# Side-chain swaps in an antibody Fv against a Donghicola DUF6455 protein

The target is a DUF6455 domain-containing protein from Donghicola.

Target sequence: MSVSERYDHHAKLVANMADTLGVDLLERMQRGELDGEDLRQMVHKCTGCTSPCDCANWLDANAQGSEVAPSYCRNADTFEQMKG

Starting Fv, with the heavy and light chains each numbered sequentially: VH: QVQLQQSGAELMKPGASVKISCKSTGYNITDGAMEWIKQRPGHGLEWIGEISPFNDFSNYNEKFKGKATFTADTSSNTAYMQLSSLTFEDSAVYYCARRDWDDDYVPMAYWGQGTSVTVSS VL: DIVMTQSPSSLSASLGGRVTITCKASQDIGKKLGWYQHRPGKGPRLLIHYGDKLQPGIPSRFSGGGSGRDYSFNISNLEPEDIATYYCLQHYKIYTFGGGTKLEIK

Co-folded model of the target and the binder:
């Protein structure tokens, strides 16, 4: 997997996780609550994840939604802050 | 054939800084994370942190923030760890180890030979 | 943070014998656990990944098991080369090594 492909893969994981947790990243960006650098940092954190395969499987299993991210998610605290 | 070759032993004085290298052959360092591990005599193995060379992103164990700094040179396929403000407690063997991006189930599988740092007045 | 409690801290066994080492995690780690052999003067060597999967080139006299929070590691038919310190490592959430087990052969 190329460097570009890896970054895009993890950007999708971050976006899918947000959707699953009920966090609207685009709306937050439009409101000025999240900027492009914040999003880039979330994706960088995600690229270091030790469980990307488990994450993808978890997202498939929880397509209907979830209140919390998996505990291994490096963005779990960030998503929790966004929820409330 | 993946190999990690670390720089040689260092004898240092308190307050100095040291930079340890970890040169990779048989794989591109942008294809995984480089982990750094400390072993003091009698203290087992302790994770210091990691660098993701493809985006130059480092994640540190909180205990080592301010002590360790990671860099990487992708053109030479080499990762580095600098230890600052050395004390006697920094005397240890330091390892680099490689983690692949693409496998959740296999942890650090390839390790360097270790670099001994001795801090002595 | 996930705490890994490894037992025993040291043990002594006879050649040809069998030993068991355990690691208990402070939470379920989904078998994201490796076992390492560390001989003095060398880098650690990964023996087992995902709780019970033997690494290529590692003799079958090494084995692992367990799930959830409780994991075990066994060496049968002990050989002199097995003198080492053994560590578990969880990699479910960042990394935590167990405290290690120093194996001596008498």
């Amino acid at each position: 997997m190329s460097v570009s492909e890896r970054y895009d893969h993890h950007a999708k994981l971050v976006a899918n996780m947000a959707d699953t947790l009920g966090v609207d990243l685009l709306e937050r960006m439009q409101r000025g609550e999240l900027d492009g650098e914040d999003l880039r940092q979330m994706v960088h954190k995600c690229t270091g994840c030790t469980s990307p395969c488990d994450c993808a499987n978890w997202l498939d299993a929880n397509a209907q939604g979830s209140e919390v991210a998996p505990s291994y998610c490096r963005n779990a605290d960030t998503f929790e802050q966004m929820k409330g | 054939q993946v190999q990690l070759q670390q720089s040689g032993a260092e004898l240092m004085k308190p307050g100095a800084s040291v930079k340890i290298s970890c040169k990779s052959t048989g794989y591109n360092i942008t294809d995984g994370a480089m982990e750094w591990i400390k072993q003091r005599p009698g203290h087992g193995l302790e994770w210091i942190g990691e660098i993701s060379p493809f985006n130059d992103f480092s994640n540190y164990n909180e205990k080592f923030k301010g002590k360790a700094t990671f860099t990487a040179d992708t053109s030479s396929n080499t990762a580095y760890m600098q230890l600052s403000s050395l004390t006697f407690e920094d005397s240890a063997v330091y390892y680099c180890a490689r983690r692949d991006w693409d496998d959740d189930y296999v942890p650090m599988a390839y390790w360097g030979q270790g670099t001994s740092v001795t801090v002595s007045s | 943070d996930i705490v890994m409690t490894q037992s025993p801290s040291s043990l002594s066994a006879s050649l040809g014998g069998r030993v068991t080492i355990t690691c208990k995690a402070s939470q379920d780690i989904g078998k994201k656990l490796g076992w390492y052999q560390h001989r003095p003067g060398k880098g650690p060597r990964l023996l087992i990944h995902y709780g019970d999967k033997l690494q290529p080139g590692i003799p079958s006299r090494f084995s692992g098991g367990g799930s959830g929070r409780d994991y075990s590691f066994n060496i049968s038919n002990l050989e002199p080369e097995d003198i080492a310190t053994y560590y578990c490592l969880q990699h479910y959430k960042i990394y935590t090594f167990g405290g290690g087990t120093k194996l001596e052969i008498k």

All structures and outcomes described here are predictions from a structural model, plausible but not verified by measurement.

## Serine in place of heavy Arg99

Heavy Arg99, in CDR-H3, donates a hydrogen bond to the backbone of target Gly48 and lies against target Thr50, with its positive charge close to that of target Arg74. With serine in its place, the design ranks worse than the start, which remains the working design.

The model cannot place this variant on the target with confidence. Serine is probably too short to reach the target backbone, and any relief from charge repulsion does not appear to make up for that.

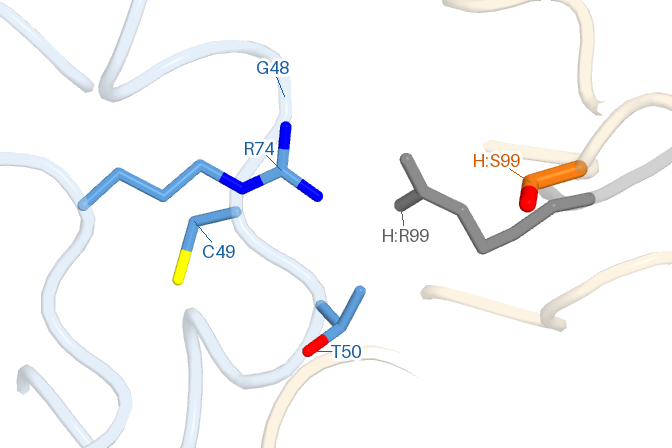
Serine (orange) in place of heavy Arg99 (gray), with target Gly48, Cys49, Thr50 and Arg74 in blue. Dashes in these pictures mark polar contacts in a single prediction; a bond that most other predictions lack is treated as absent in the text.

## Tyrosine in place of light His91

In CDR-L3, light His91 hydrogen-bonds through its backbone to target Thr50. Tyrosine here leaves the rank about the same, and the swap is not kept.

The bond to Thr50 persists, as expected for a contact made by the main chain. Heavy Arg99 is no longer close to the charge of target Arg74, but this brings no evident benefit.

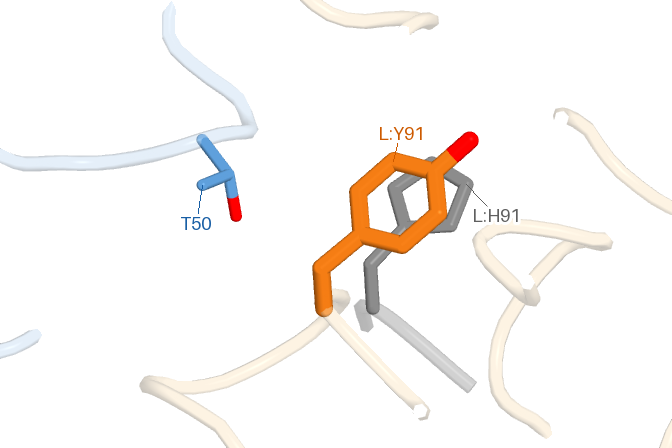
Tyrosine in place of light His91, beside target Thr50.

## Glutamate in place of heavy Phe57

The ring of heavy Phe57, in CDR-H2, rests against His44 and Lys45 on a target helix. Swapping it for glutamate gives a design that ranks worse than the working design.

No reliable arrangement of the complex emerges. Glutamate could in principle pair with target Lys45, but this patch seems better served by a broad, uncharged ring.

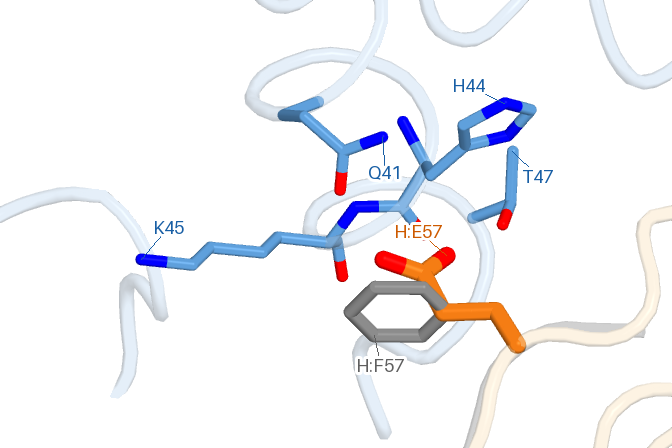
Glutamate in place of heavy Phe57, overlaid on the earlier design's pose, with target Gln41, His44, Lys45 and Thr47.

## Arginine in place of both heavy Glu50 and heavy Phe54

Two CDR-H2 residues become arginine: heavy Glu50, which forms a salt bridge with target Arg74, and heavy Phe54, which covers target Val3. The design ranks worse.

Its position on the target is uncertain. The first swap would turn an attractive charge pair into a repulsive one, and the second would put a charge beside a hydrophobic side chain. Either could account for the decline.

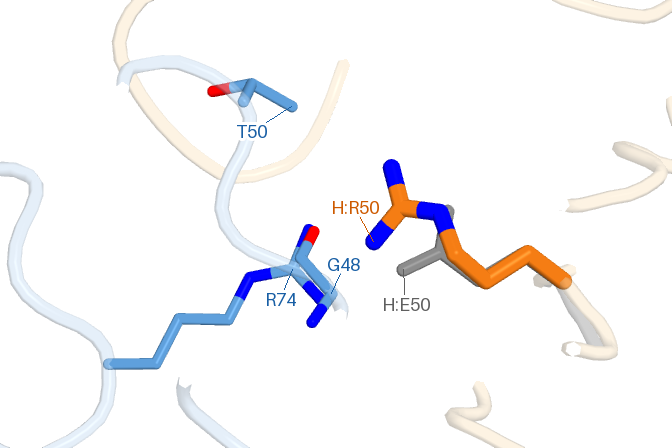
Arginine in place of heavy Glu50, overlaid on the earlier design's pose, with target Gly48, Thr50 and Arg74.

## Proline in place of heavy Arg99

This design puts proline in place of heavy Arg99, the residue that reaches target Gly48 and Thr50. It ranks worse than the working design.

As with serine, the model settles on no dependable complex. Proline cannot donate the hydrogen bond to Gly48, and its ring may also distort the base of CDR-H3. Loss of the arginine's contacts is the simplest explanation common to both swaps.

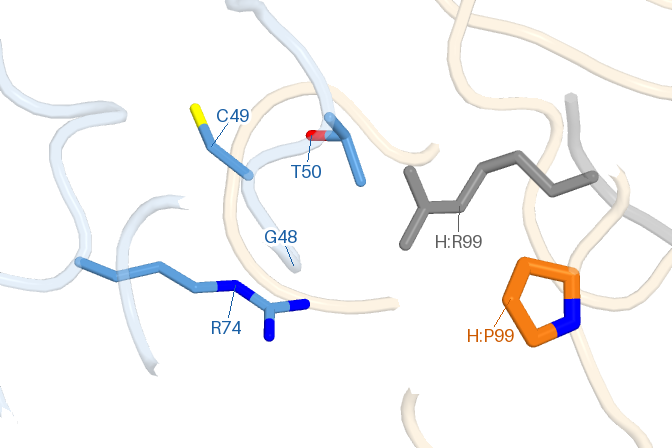
Proline in place of heavy Arg99, with target Gly48, Cys49, Thr50 and Arg74.

## Histidine in place of heavy Arg99 and serine in place of light Tyr95

Heavy Arg99 and light Tyr95, in CDR-L3, both lie against target Thr50, and the arginine also bonds to target Gly48. With histidine and serine in their respective places, the design ranks worse.

The predicted complex is too uncertain to assign contacts. Both new side chains are shorter and may leave Thr50 poorly enclosed, though their separate effects are unknown.

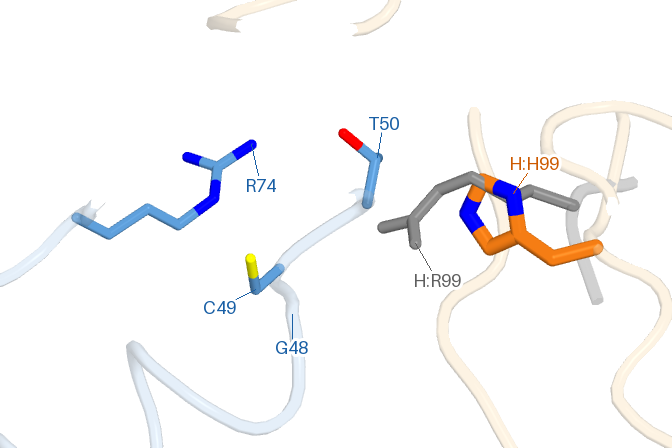
Histidine in place of heavy Arg99, with target Gly48, Cys49, Thr50 and Arg74.

## Isoleucine in place of heavy Asn55 and phenylalanine in place of light Tyr95

Isoleucine replaces heavy Asn55, a CDR-H2 residue that touches and hydrogen-bonds to target His44, while phenylalanine replaces light Tyr95 beside target Thr50. The pair ranks worse, so the starting Fv is still the working design.

The model offers no trustworthy placement. Each swap removes a polar group, and the branched isoleucine may also fit the loop poorly, but neither swap can be singled out.

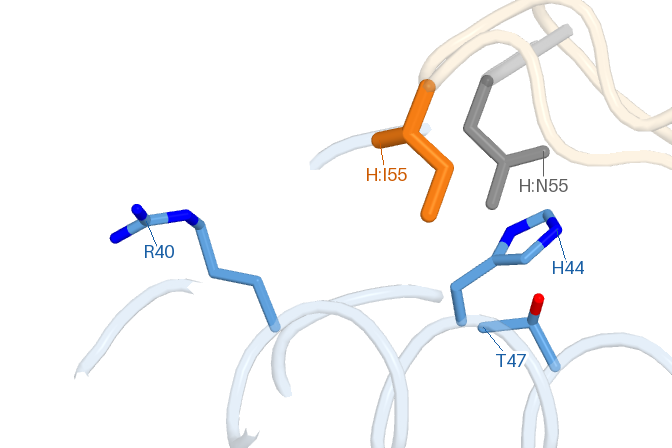
Isoleucine in place of heavy Asn55, with target Arg40, His44 and Thr47.

## Tyrosine in place of light His91 and histidine in place of light Lys93

Tyrosine again replaces light His91, whose backbone bonds to target Thr50. Alongside it, histidine replaces light Lys93, which lies against target Ser71 and Tyr72. This design ranks far better and becomes the working design.

Light His93 hydrogen-bonds to the backbone of target Tyr72 and rests against that residue. Light Tyr91 keeps its backbone bond and now also presses against target Thr50. The Fv shifts on the target, so that heavy Asp104 gains a salt bridge with target Arg6, heavy Phe54 meets target Ser4, and heavy Asn59 meets target Lys45. Light Lys32 loses its salt bridge with target Asp54, and light Tyr95 draws back from target Thr50.

Since Tyr91 alone makes little difference, the gain probably depends on His93, by itself or in cooperation with the tyrosine. Some of the benefit may come from the shifted pose.

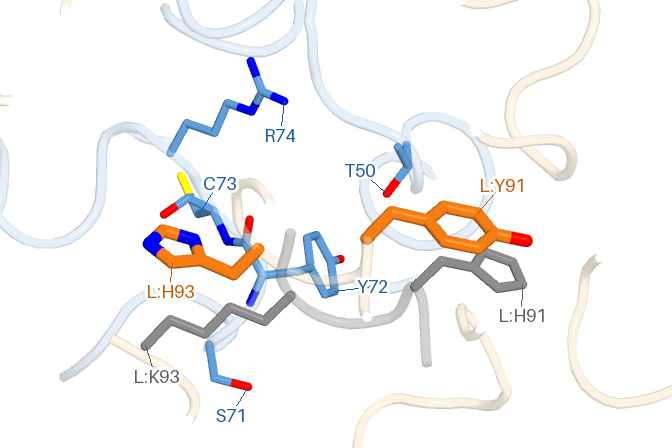
Histidine in place of light Lys93 and tyrosine in place of light His91, with target Thr50, Ser71, Tyr72 and Arg74.

## Tyrosine in place of heavy Asn55

In the working design, heavy Asn55 simply rests against target His44. Tyrosine in its place ranks better and is carried forward.

The larger side chain keeps that contact, extends to target Val3, Tyr7 and Thr47, and hydrogen-bonds to the Val3 backbone. Heavy Arg99 gains contact with target Thr50, while the recent contacts with target Ser4 and Lys45 lapse. The tyrosine likely helps by spanning two helical segments of the target, which asparagine and isoleucine are probably too short to do.

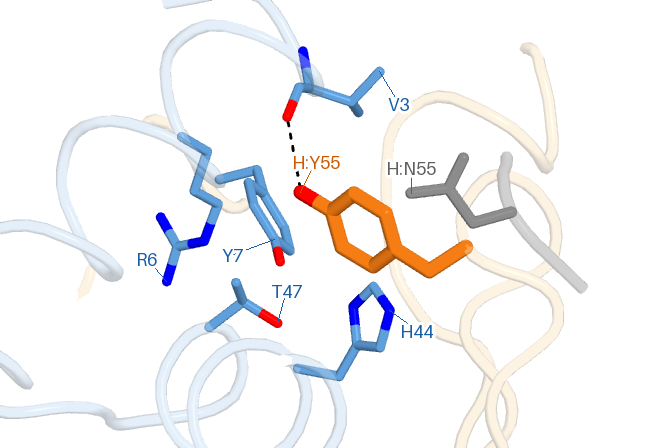
Tyrosine in place of heavy Asn55, with target Val3, Arg6, Tyr7, His44 and Thr47.

## Isoleucine in place of heavy Gly32 and asparagine in place of light Tyr95

Heavy Gly32, in CDR-H1, only grazes target Val3, and light Tyr95 now has just marginal contact with target Gly48, Thr50 and Arg74. When they become isoleucine and asparagine, respectively, the design ranks far worse.

No convincing complex is predicted, and such faint contacts do not explain so large a drop. Isoleucine may strain a loop suited to glycine, or the light-chain tyrosine may support neighboring loops in a way that asparagine cannot.

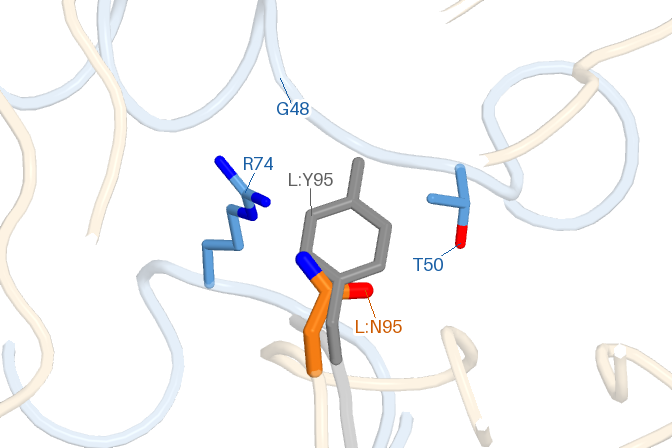
Asparagine in place of light Tyr95, with target Gly48, Thr50 and Arg74.

## Lysine in place of light His93 and leucine in place of light Tyr95

Light His93, which bonds to the backbone of target Tyr72, reverts to lysine. Leucine replaces light Tyr95 at the fringe of target Gly48, Thr50 and Arg74. The result ranks far worse than the working design.

Light Lys93 lies along target Ser71 and Tyr72 without the backbone bond, and light Leu95 makes no consistent contact. Light Tyr92 lets go of target Ser71 and bonds through its backbone to target Ser51, while heavy Asp104 leaves target Thr50. A looser hold on the target's Ser71 and Tyr72 loop fits the proposed role of His93, although the leucine may share responsibility.

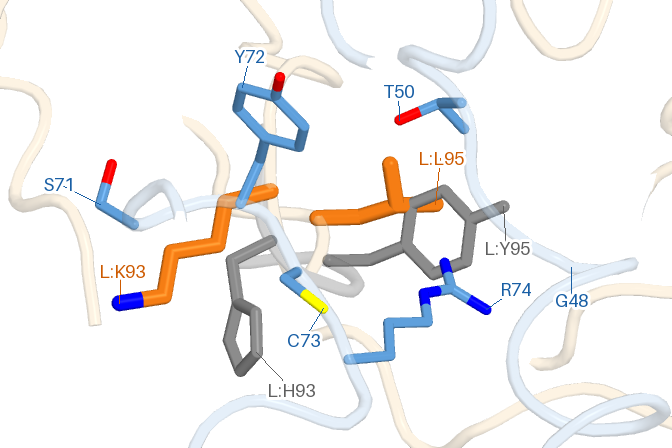
Lysine in place of light His93 and leucine in place of light Tyr95, with target Gly48, Thr50, Ser71, Tyr72 and Arg74.

## Glutamate in place of heavy Trp101

Heavy Trp101, in CDR-H3, lies across target Val3 and Arg6 and bonds to the latter through its own backbone. A design with glutamate here ranks worse.

The glutamate does form a salt bridge with target Arg6. Light Lys32 also regains its bridge with target Asp54, and heavy Tyr105 reaches target Thr50. However, the tryptophan's contacts are gone, heavy Arg99 and Asp104 no longer lie against target Thr50, and Asp104 leaves target Pro52. The large ring and the close fit of CDR-H3 appear to be worth more than the added charge pairs.

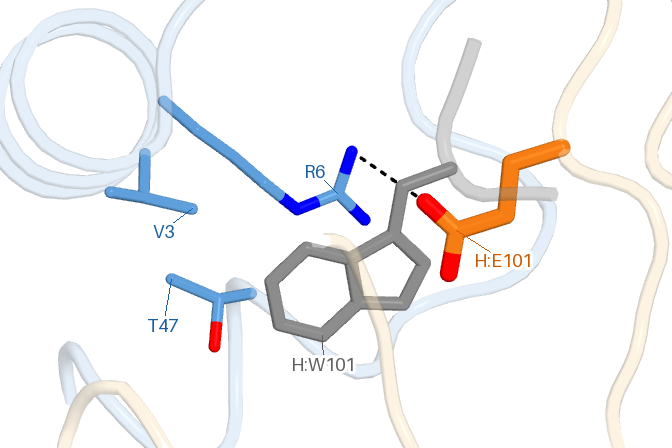
Glutamate in place of heavy Trp101, with target Val3, Arg6 and Thr47.

## Tryptophan in place of light Tyr91 and glutamate in place of light Tyr95

Tryptophan replaces light Tyr91, which touches and bonds to target Thr50, and glutamate replaces light Tyr95, which skims target Gly48, Thr50 and Arg74. Together the swaps rank far worse.

The model finds no credible docking for this variant. Tryptophan may be too bulky beside Thr50, or glutamate may bury a charge where a ring is preferred, despite the nearby target Arg74.

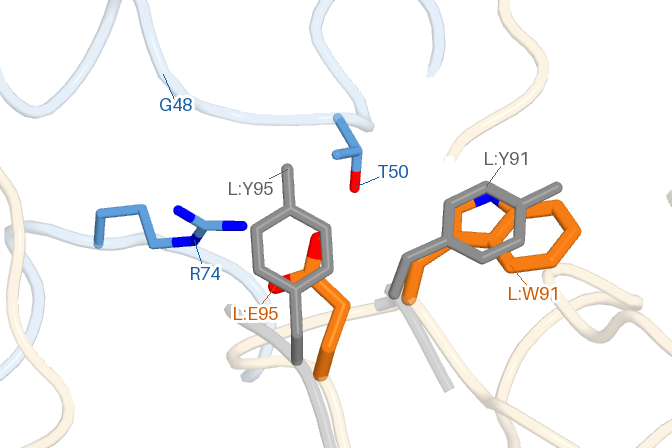
Tryptophan in place of light Tyr91 and glutamate in place of light Tyr95, with target Gly48, Thr50 and Arg74.

## Leucine in place of heavy Ala33 and asparagine in place of heavy Ser52

Neither heavy Ala33, in CDR-H1, nor heavy Ser52, in CDR-H2, has a consistent contact with the target. With leucine and asparagine in their respective places, the design ranks better, and both swaps join the working design.

Heavy Leu33 just brushes target Gly48, as heavy Asn52 does target Val3. Heavy Asn59 returns to target Lys45, and heavy Arg99 is no longer close to target Arg74. Heavy Tyr55 gives up its bond to target Val3 and its contact with target Thr47. These mixed changes do not clearly explain the gain, though one or both of the larger side chains may fill space beneath the contacting loops.

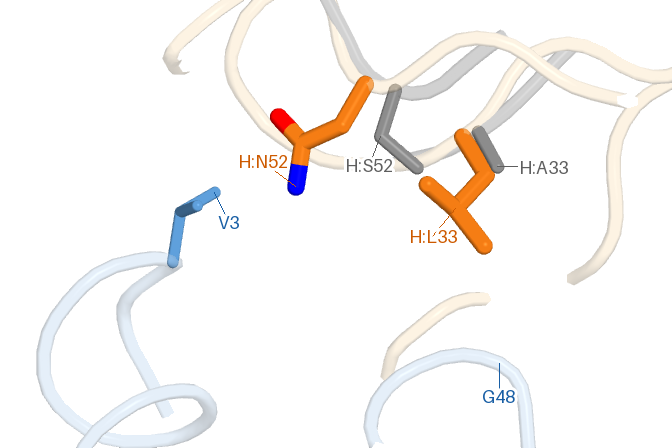
Leucine in place of heavy Ala33 and asparagine in place of heavy Ser52, with target Val3 and Gly48.

## Glutamine in place of heavy Phe57

Heavy Phe57 now sits against target Gln41 and His44. With glutamine in its place, the design ranks worse, and the phenylalanine stays.

The glutamine touches target Arg40 and His44, hydrogen-bonds to target Gln41, and bonds to His44 through its backbone. The backbone of heavy Ser58 also bonds to target Gln41. Meanwhile, heavy Tyr55 loses target His44, and heavy Arg99 again approaches target Arg74. Taken with the glutamate swap, this suggests that polar contacts here, which must compete with water, are a poor substitute for an aromatic face.

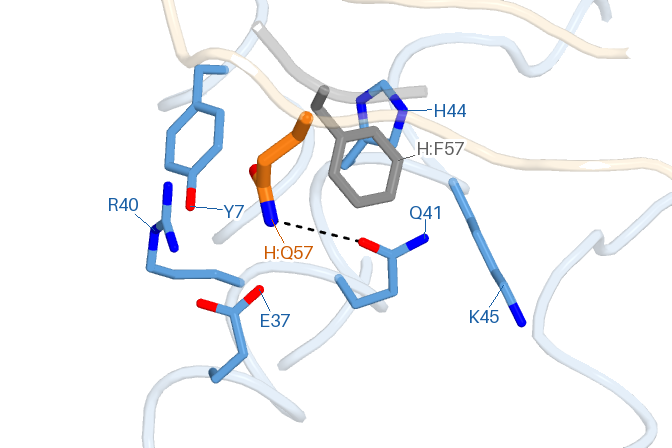
Glutamine in place of heavy Phe57, with target Arg40, Gln41, His44 and Lys45.

## The resulting design

The best design overall has leucine in place of heavy Ala33, asparagine in place of heavy Ser52, tyrosine in place of heavy Asn55, tyrosine in place of light His91 and histidine in place of light Lys93. It ranks far better than the start, and its interface is predicted with confidence.

Final sequence: VH: QVQLQQSGAELMKPGASVKISCKSTGYNITDGLMEWIKQRPGHGLEWIGEINPFYDFSNYNEKFKGKATFTADTSSNTAYMQLSSLTFEDSAVYYCARRDWDDDYVPMAYWGQGTSVTVSS VL: DIVMTQSPSSLSASLGGRVTITCKASQDIGKKLGWYQHRPGKGPRLLIHYGDKLQPGIPSRFSGGGSGRDYSFNISNLEPEDIATYYCLQYYHIYTFGGGTKLEIK

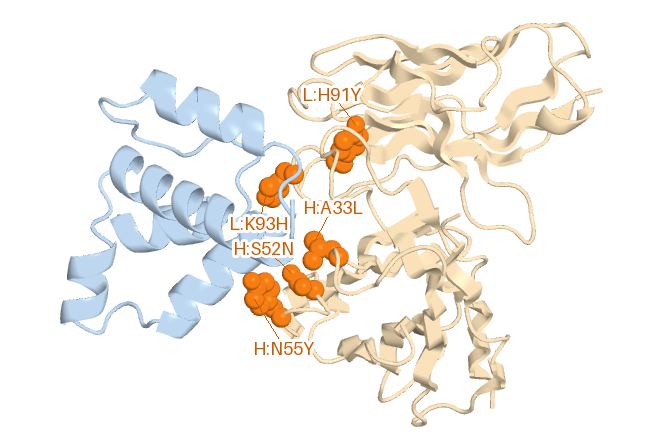
The whole final complex, with the target in pale blue, the binder in pale orange and the side chains that differ from the start as orange spheres.

## What the predictions favor against this target

On the target's helices, the predictions favor aromatic side chains. Heavy Phe54 covers target Val3, and heavy Tyr55 spans target Val3, Tyr7 and His44. Heavy Phe57 lies against target Gln41 and His44, and heavy Trp101 against target Arg6 and Thr47. Single swaps support the rings at heavy positions 55, 57 and 101.

Around the target's loops, they favor side chains that combine a close fit with hydrogen bonding. Heavy Arg99 has the length to reach the backbone of target Gly48, and it surrounds target Thr50 together with heavy Asp104, light Tyr91 and light Lys32. Light Tyr92 and Gln27 bond to target Ser71. Histidine appears preferable to lysine at light position 93, where it ends up against target Tyr72 and Arg74, although its earlier backbone bond is absent from the final model.

The favored design meets the target's arginines with acids, pairing heavy Glu50 with target Arg74 and heavy Asp104 with target Arg6. It tolerates the like charge of heavy Arg99 near Arg6. Heavy Leu33 and Asn52 are favored as a pair, despite little direct contact.

The predictions argue against shortening heavy Arg99 and against trading the rings at heavy positions 57 and 101 for polar or charged groups, even when new hydrogen bonds or salt bridges form. Light Tyr95 is best left alone, since every design that changes it ranks worse, although each also carries a second swap. With the same reservation, the predictions disfavor arginine at heavy positions 50 and 54, isoleucine at heavy position 32 and tryptophan at light position 91.